Engineer: The target is the bacterial acetolactate synthase small subunit: MSETPNQSVLRLTVKNHPGVMSHVCGLFTRRSYNLEGIMVRPLQRTKSEHSRMWLLVNEEDKLEQIISQTSKLVDVMDVEQHAVAGSVFEETDGFFGG

The starting binder is a nanobody: QVQLVESGGGLVQPGGSLRLSCAASGFTFKYTMMTWVRQAPGKGPEWIAVIDINGNTERTDSTKGRFTISRDNAKNTLYLQMTSLKPEDTALYYCAKHYDFDGRYKYRGPGTQVTVSS

Co-folded model of the target and the binder:
């Protein structure tokens, strides 16, 4: 029963540079913090100079630490924590057999 | 809840300078990219400048480098230093939590009026 942890979505705005996604994923790997989902799309109004990333994560004791470390990556421009409800992960759940 | 309160506007002569401030609360300011926007009467909002959480900035070409955005994370405050002001800079200036996907400034302050006139 309570094996389903509370989840959050981290919404990042990042510079659209080679390796940004790898740096984010690598940070989570180094901290042994699982990414349950990731979505990345360029922001069209920025002529694709910026991208938006959504990271689905479990709420664990180290969440604040991982947010702080993510914010220090050179290409990360902001980090916000959001609910899963209404997110891209909820809206696309049926595509993946939910 | 998000609160943004601008100050520092007023009446200034052409060529003058003003420094706008934006006091922020209700969110983690140091993790939030912040933006200044202006809106002249009868016109749509015009993005002025943005500053990210690492202090890197971008600004619109239309102000020709006369405006500088900065932040003080210890004071949860955003600034816009304006110099060489021109009558066409007359507008309501407001700060916002970063530019979102749909282009609307959902979380913004009420703004501070800047009027450049002799």
């Amino acid at each position: 029963m309570s094996e389903t942890p509370n989840q959050s979505v981290l919404r990042l705005t990042v510079k659209n540079h080679p390796g940004v996604m790898s740096h984010v994923c690598g940070l989570f790997t180094r901290r042994s913090y699982n990414l349950e989902g990731i979505m990345v799309r360029p922001l069209q109004r920025t002529k694709s100079e910026h991208s938006r990333m959504w990271l689905l994560v479990n709420e664990e004791d180290k969440l604040e630490q991982i947010i702080s470390q993510t914010s220090k990556l050179v290409d990360v421009m902001d980090v916000e924590q959001h609910a899963v409800a209404g997110s891209v992960f909820e809206e696309t759940d049926g595509f993946f057999g939910g | 809840q998000v609160q943004l309160v601008e100050s520092g506007g007023g009446l200034v002569q052409p060529g003058g300078s003003l420094r706008l401030s934006c006091a922020a609360s209700g969110f983690t300011f140091k993790y939030t990219m912040m933006t200044w926007v202006r809106q002249a009467p009868g016109k749509g909002p015009e993005w002025i400048a943005v500053i990210d959480i690492n202090g890197n900035t971008e600004r619109t070409d239309s102000t020709k480098g006369r405006f500088t955005i900065s932040r003080d994370n210890a004071k949860n405050t955003l600034y816009l230093q304006m110099t060489s002001l021109k009558p066409e800079d007359t507008a309501l200036y407001y700060c916002a939590k970063h530019y979102d996907f749909d282009g609307r400034y959902k979380y913004r302050g009420p703004g501070t009026q800047v009027t450049v006139s002799s």

How does it sit?

Analyst: It has no reliable placement on the target. All structures and binding effects here are predictions, not experimental findings. Residues are numbered sequentially along each chain, without an antibody numbering scheme.

Engineer: What does Y99V in the binder's CDR3 do?

Analyst: The design ranks about the same, so the start remains the running best. Neither the aromatic ring nor the small, branched valine gives a settled pose.

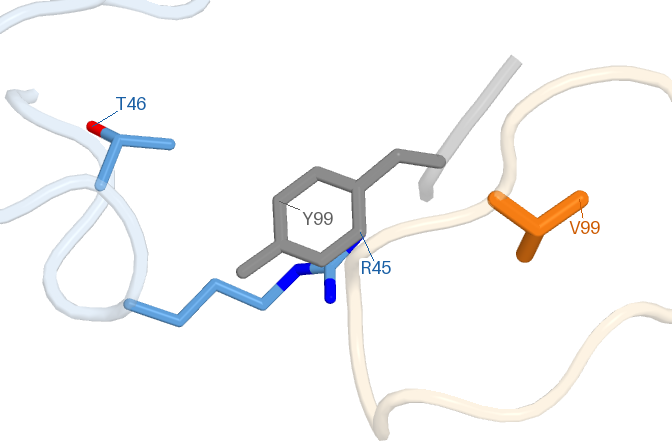
Y99V is shown with target R45 and T46, with the old side chain gray, the new one orange and target residues blue. Here and below, any dashes link polar atoms that lie close in one sampled model; the discussion ignores those that don't recur across predictions.

Engineer: And T32S/E58S, in CDR1 and CDR2?

Analyst: It ranks worse and is dropped. The pair removes a methyl group and a negative charge, but with placement still uncertain, no contact explains the loss.

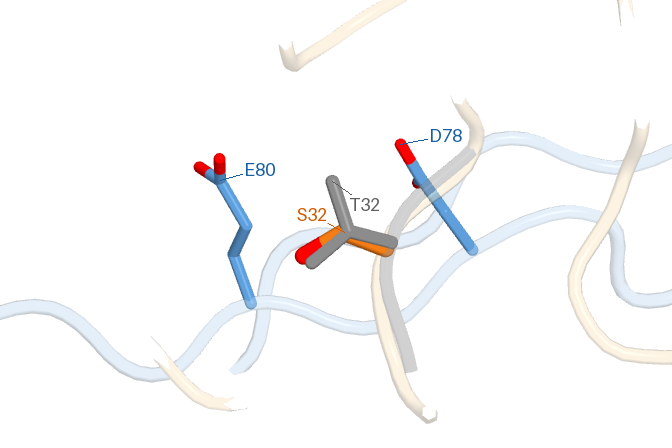
T32S is shown with target D78 and E80.

Engineer: What about a larger ring in CDR3, Y99W?

Analyst: The ranking is essentially unchanged. Tryptophan finds no consistent partner on the target, and the start stays in place.

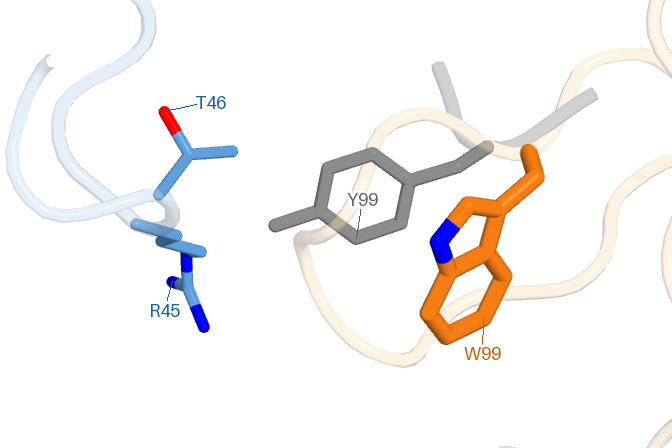
Y99W is shown with target R45 and T46.

Engineer: How does N54D in CDR2 fare?

Analyst: The modelled interaction gets weaker, so asparagine stays. Aspartate has a similar shape but is charged and cannot donate a side-chain hydrogen bond. Neither design docks clearly enough to show whether that matters.

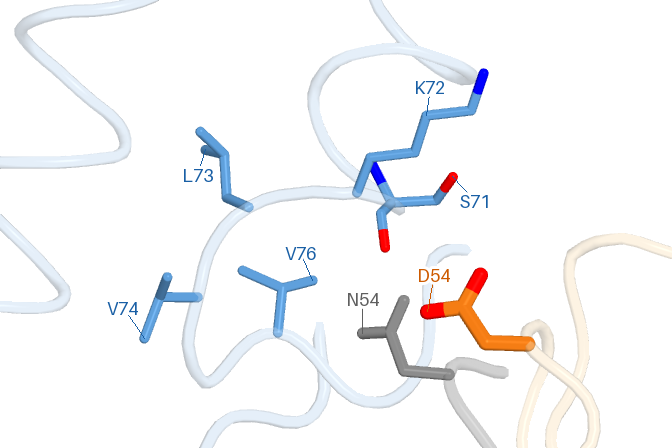
N54D is shown with target S71, K72, L73 and V76.

Engineer: And its neighbour, I53T?

Analyst: This design ranks better and becomes the running best. The binder now has a defined pose, with T53 resting against target S71 and M77 and forming a backbone-to-backbone hydrogen bond with M77, a strand residue. Threonine keeps isoleucine's branching but is smaller and polar, which may let the two backbones approach.

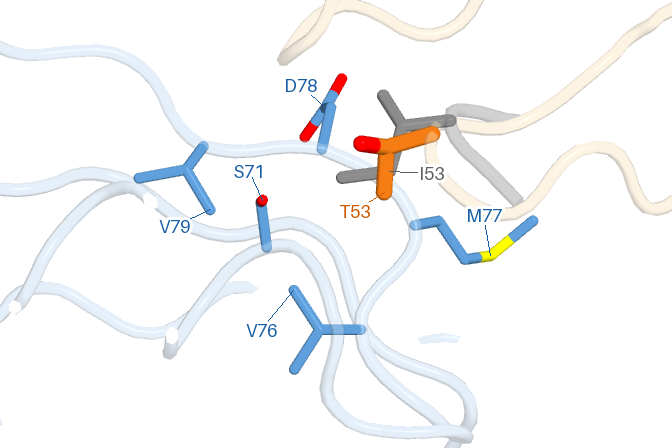
I53T is shown with target S71, V76, M77 and D78.

Engineer: With T53 in place, what does Y31T/D100F do in CDR1 and CDR3?

Analyst: The modelled interface deteriorates sharply, and both edits are discarded. Binder Y31 hydrogen-bonds to target E64, lies against helix residues I67, S68 and S71, and pairs backbones with V79. Binder D100 forms salt bridges with target R11 and R52. Without that ring and that charge the pose becomes uncertain, though either edit could be responsible.

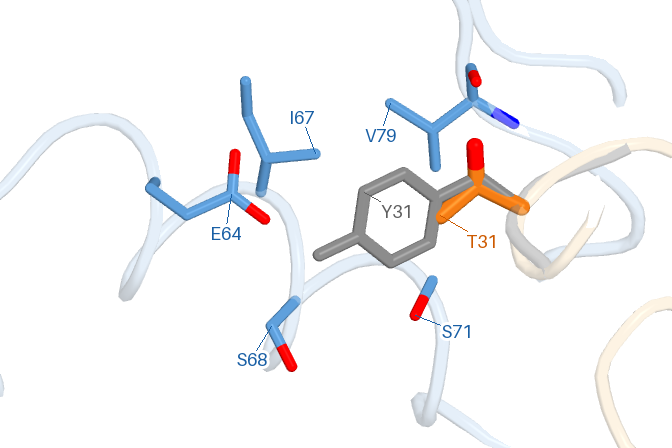
Y31T is laid onto the earlier pose, with target E64, I67, S68, S71 and V79.

Engineer: What if CDR2 takes a charge, with T53D?

Analyst: It ranks far worse. Threonine's fit against target S71 and M77 gives way to no dependable pose. A carboxylate is probably costly to bury so close to the target's backbone carbonyls.

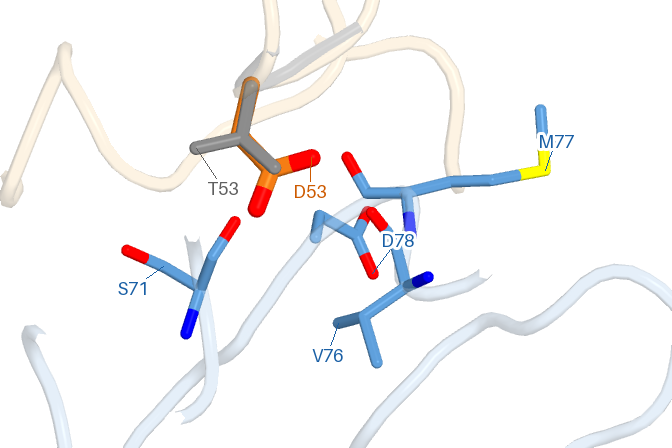
T53D is laid onto the earlier pose, with target S71, V76, M77 and D78.

Engineer: And a hydrophobic residue there, T53L?

Analyst: The modelled interaction gets weaker, so T53 stays. Leucine also leaves the binder without a clear seat at target S71 and M77. Taken with isoleucine and aspartate, this suggests a site suited to a small, polar, uncharged side chain.

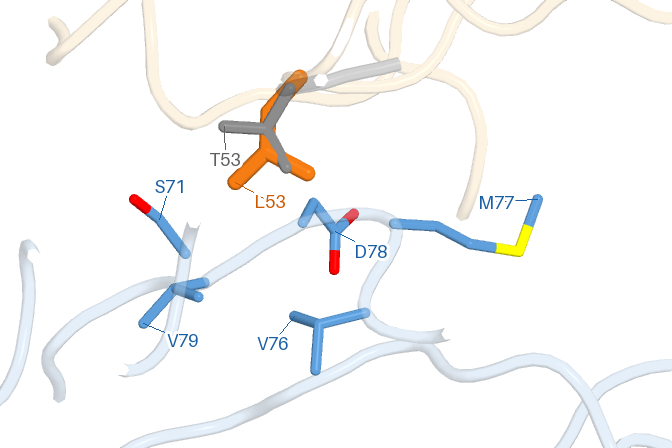
T53L is shown with target S71, V76, M77 and D78.

Engineer: What comes of Y99W/D102N in CDR3?

Analyst: The modelled interface improves greatly, making this the running best. Binder Y99 has no stable contact, and W99 only grazes target R52. Binder D102 also just brushes that arginine, whereas N102 hydrogen-bonds to the backbone of target L43 and both bonds to and leans on Q44.

Elsewhere, binder T53 gains a hydrogen bond to the target's S71 backbone and contact with D78, while the backbone of binder F101 bonds to target Q44. Binder N54 loses its bond to the target's V76 backbone, and F101 leaves target R45. A neutral amide plausibly suits this target loop, but Y99W alone appears only in a design lacking T53, so the credit stays with the pair.

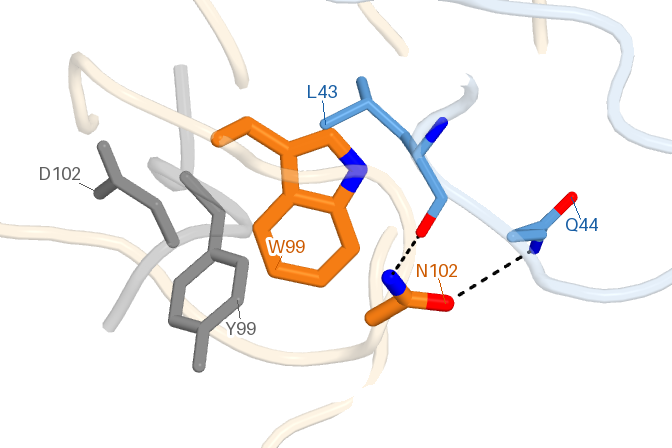
Y99W/D102N is shown with target L43 and Q44, the old binder laid onto the new pose.

Engineer: What about the same acid-to-amide swap in CDR2, D52N?

Analyst: That design ranks far worse and is set aside. Both residues lie against target M77, so the local contact does not explain it. Binder N54 loses contact with target K72, and binder H98 with target R11 and E80, which may reflect a wider shift in the pose.

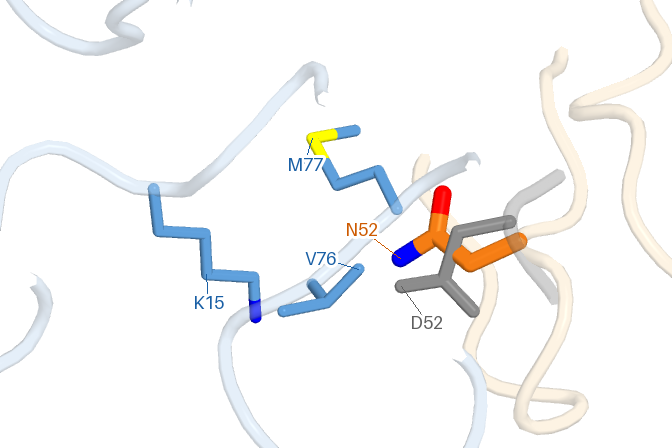
D52N is shown with target K15, V76 and M77.

Engineer: And N54V, in the same loop?

Analyst: The modelled interaction gets much weaker, so N54 is kept. It rests on target K72 and hydrogen-bonds to the L73 backbone. Valine's side chain cannot make that bond, which may be why the placement becomes unreliable.

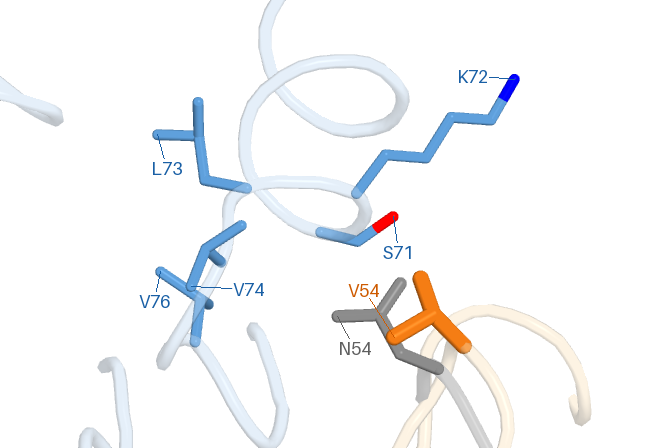
N54V is shown with target S71, K72, L73 and V76.

Engineer: How does H98N in CDR3 compare?

Analyst: It ranks better and is carried forward. Histidine contacts target strand residues R11 and E80 and hydrogen-bonds to E80, while asparagine only skims both. The contacts do not explain the gain, though a smaller side chain may be easier to accommodate.

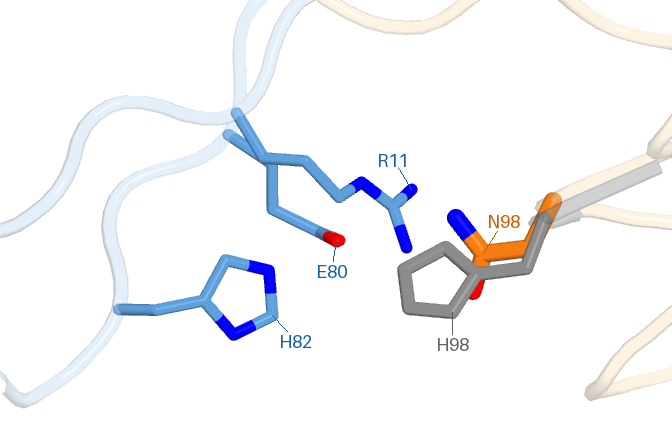
H98N is shown with target R11, E80 and H82.

Engineer: What does D100W/N102H do, further along CDR3?

Analyst: The modelled interface deteriorates badly, and neither edit is kept. In the running best, binder D100 lightly touches target L43 and R52, and binder N102 bonds to the L43 backbone. With two bulkier rings there is no settled pose. Crowding, lost charge or the lost bond could each contribute.

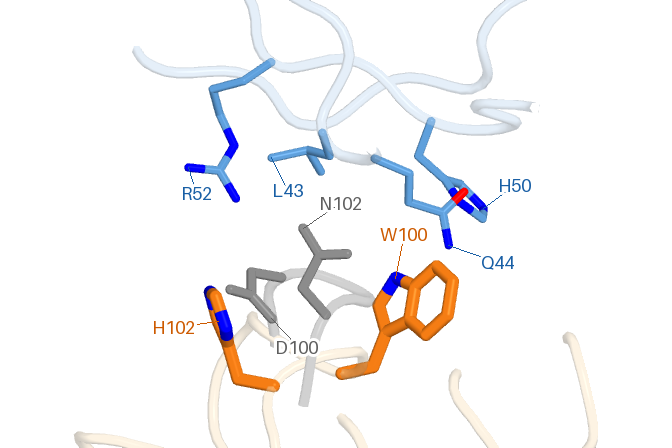
D100W/N102H is laid onto the earlier pose, with target L43, Q44, H50 and R52.

Engineer: And D52E/D100Y, across CDR2 and CDR3?

Analyst: It ranks far worse, leaving the running best unchanged. Binder D52 sits against target M77, and binder D100 grazes target L43 and R52. Lengthening one acid and replacing the other with a ring leaves the docking uncertain, and the two effects cannot be separated.

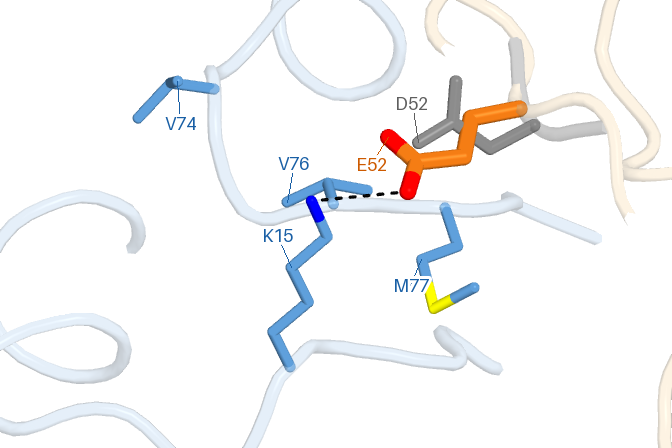
D52E is shown with target K15, V74, V76 and M77.

Engineer: What happens with N98W in CDR3?

Analyst: The modelled interaction becomes far weaker, so N98 stays. Tryptophan presses against target R11, which asparagine hardly reaches, and binder N54 gains a bond to the target's S71 backbone. However, binder F101 and N102 lose their hydrogen bonds to target Q44 and L43. Bulk here may displace CDR3, consistent with asparagine outranking both histidine and tryptophan.

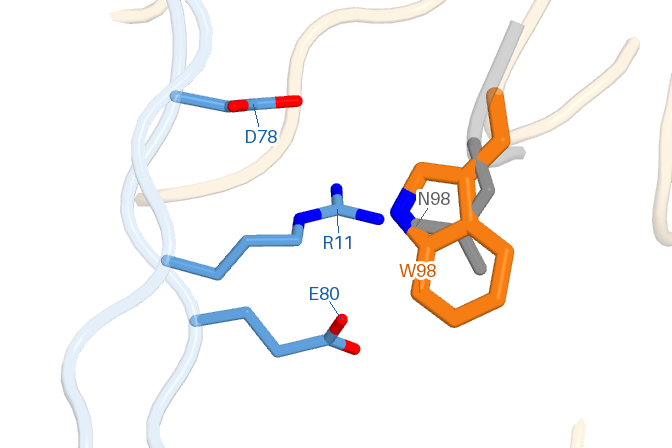
N98W is shown with target R11, D78 and E80.

Engineer: And Y31F/T53I, in CDR1 and CDR2?

Analyst: The design ranks far worse and is rejected. Both positions keep their packing and backbone pairing, but each loses a hydroxyl. F31 lacks the hydrogen bond to target E64, and I53 lacks those to the target's S71 and V76 backbones. Binder N98 gains a bond to target E80, while binder N54 leaves target K72. The missing hydroxyl bonds are a likely cause, though each edit's share is unknown.

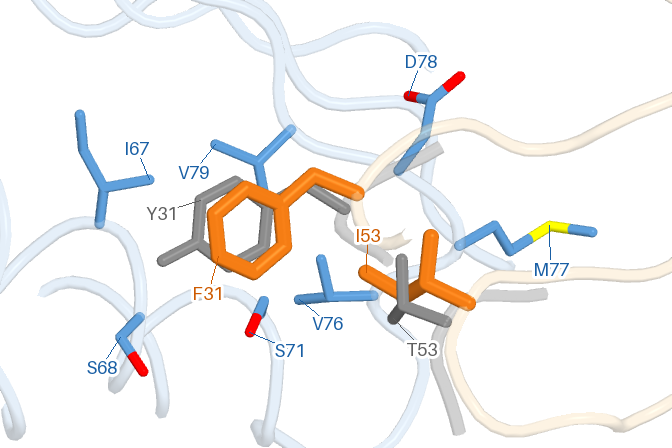
Y31F/T53I is shown with target I67, S68, S71 and V76 through V79.

Engineer: Which design is best overall?

Analyst: The one carrying I53T/H98N/Y99W/D102N, which ranks far better than the start and has a confidently predicted interface: QVQLVESGGGLVQPGGSLRLSCAASGFTFKYTMMTWVRQAPGKGPEWIAVIDTNGNTERTDSTKGRFTISRDNAKNTLYLQMTSLKPEDTALYYCAKNWDFNGRYKYRGPGTQVTVSS

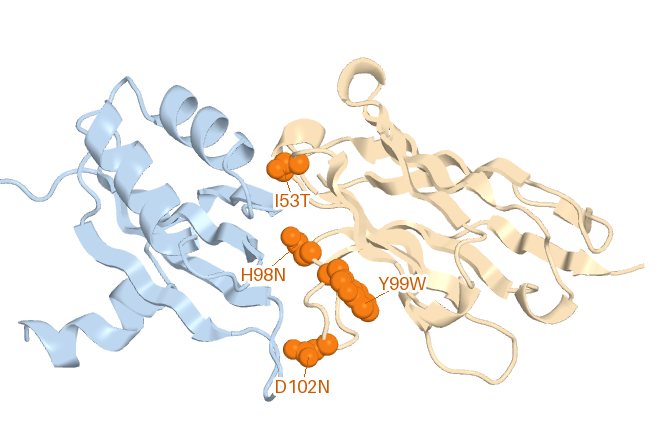
The final complex is shown with the target pale blue, the binder pale orange and side chains that differ from the start as orange spheres.

Engineer: So what does this target want from a binder?

Analyst: The predictions favor packing combined with hydrogen bonds, many to the target's backbone. At binder position 31 that means tyrosine, covering target helix residues I67, S68 and S71 and reaching E64. Position 53 suits a small, neutral, hydroxyl-bearing threonine against target S71 and V76 through D78. Its neighbours do best as aspartate at 52, on target M77, and asparagine at 54, by target K72 and L73.

In CDR3, the predictions favor a compact residue at 98, aspartate retained at 100, and W99 together with N102, with F101 and N102 bonding to the target's L43 and Q44 loop. Binder M33 on target M77 and D78, binder E58 bonded to target H50, and binder K97 paired with target E80 complete the interface, though none is varied alone.

The changes to avoid are an acid or a larger hydrophobic residue at 53, aspartate or valine at 54, an amide at 52, and bulk at 98. Paired edits that put rings at 100 or strip the hydroxyls from 31 and 53 are also predicted to weaken binding greatly.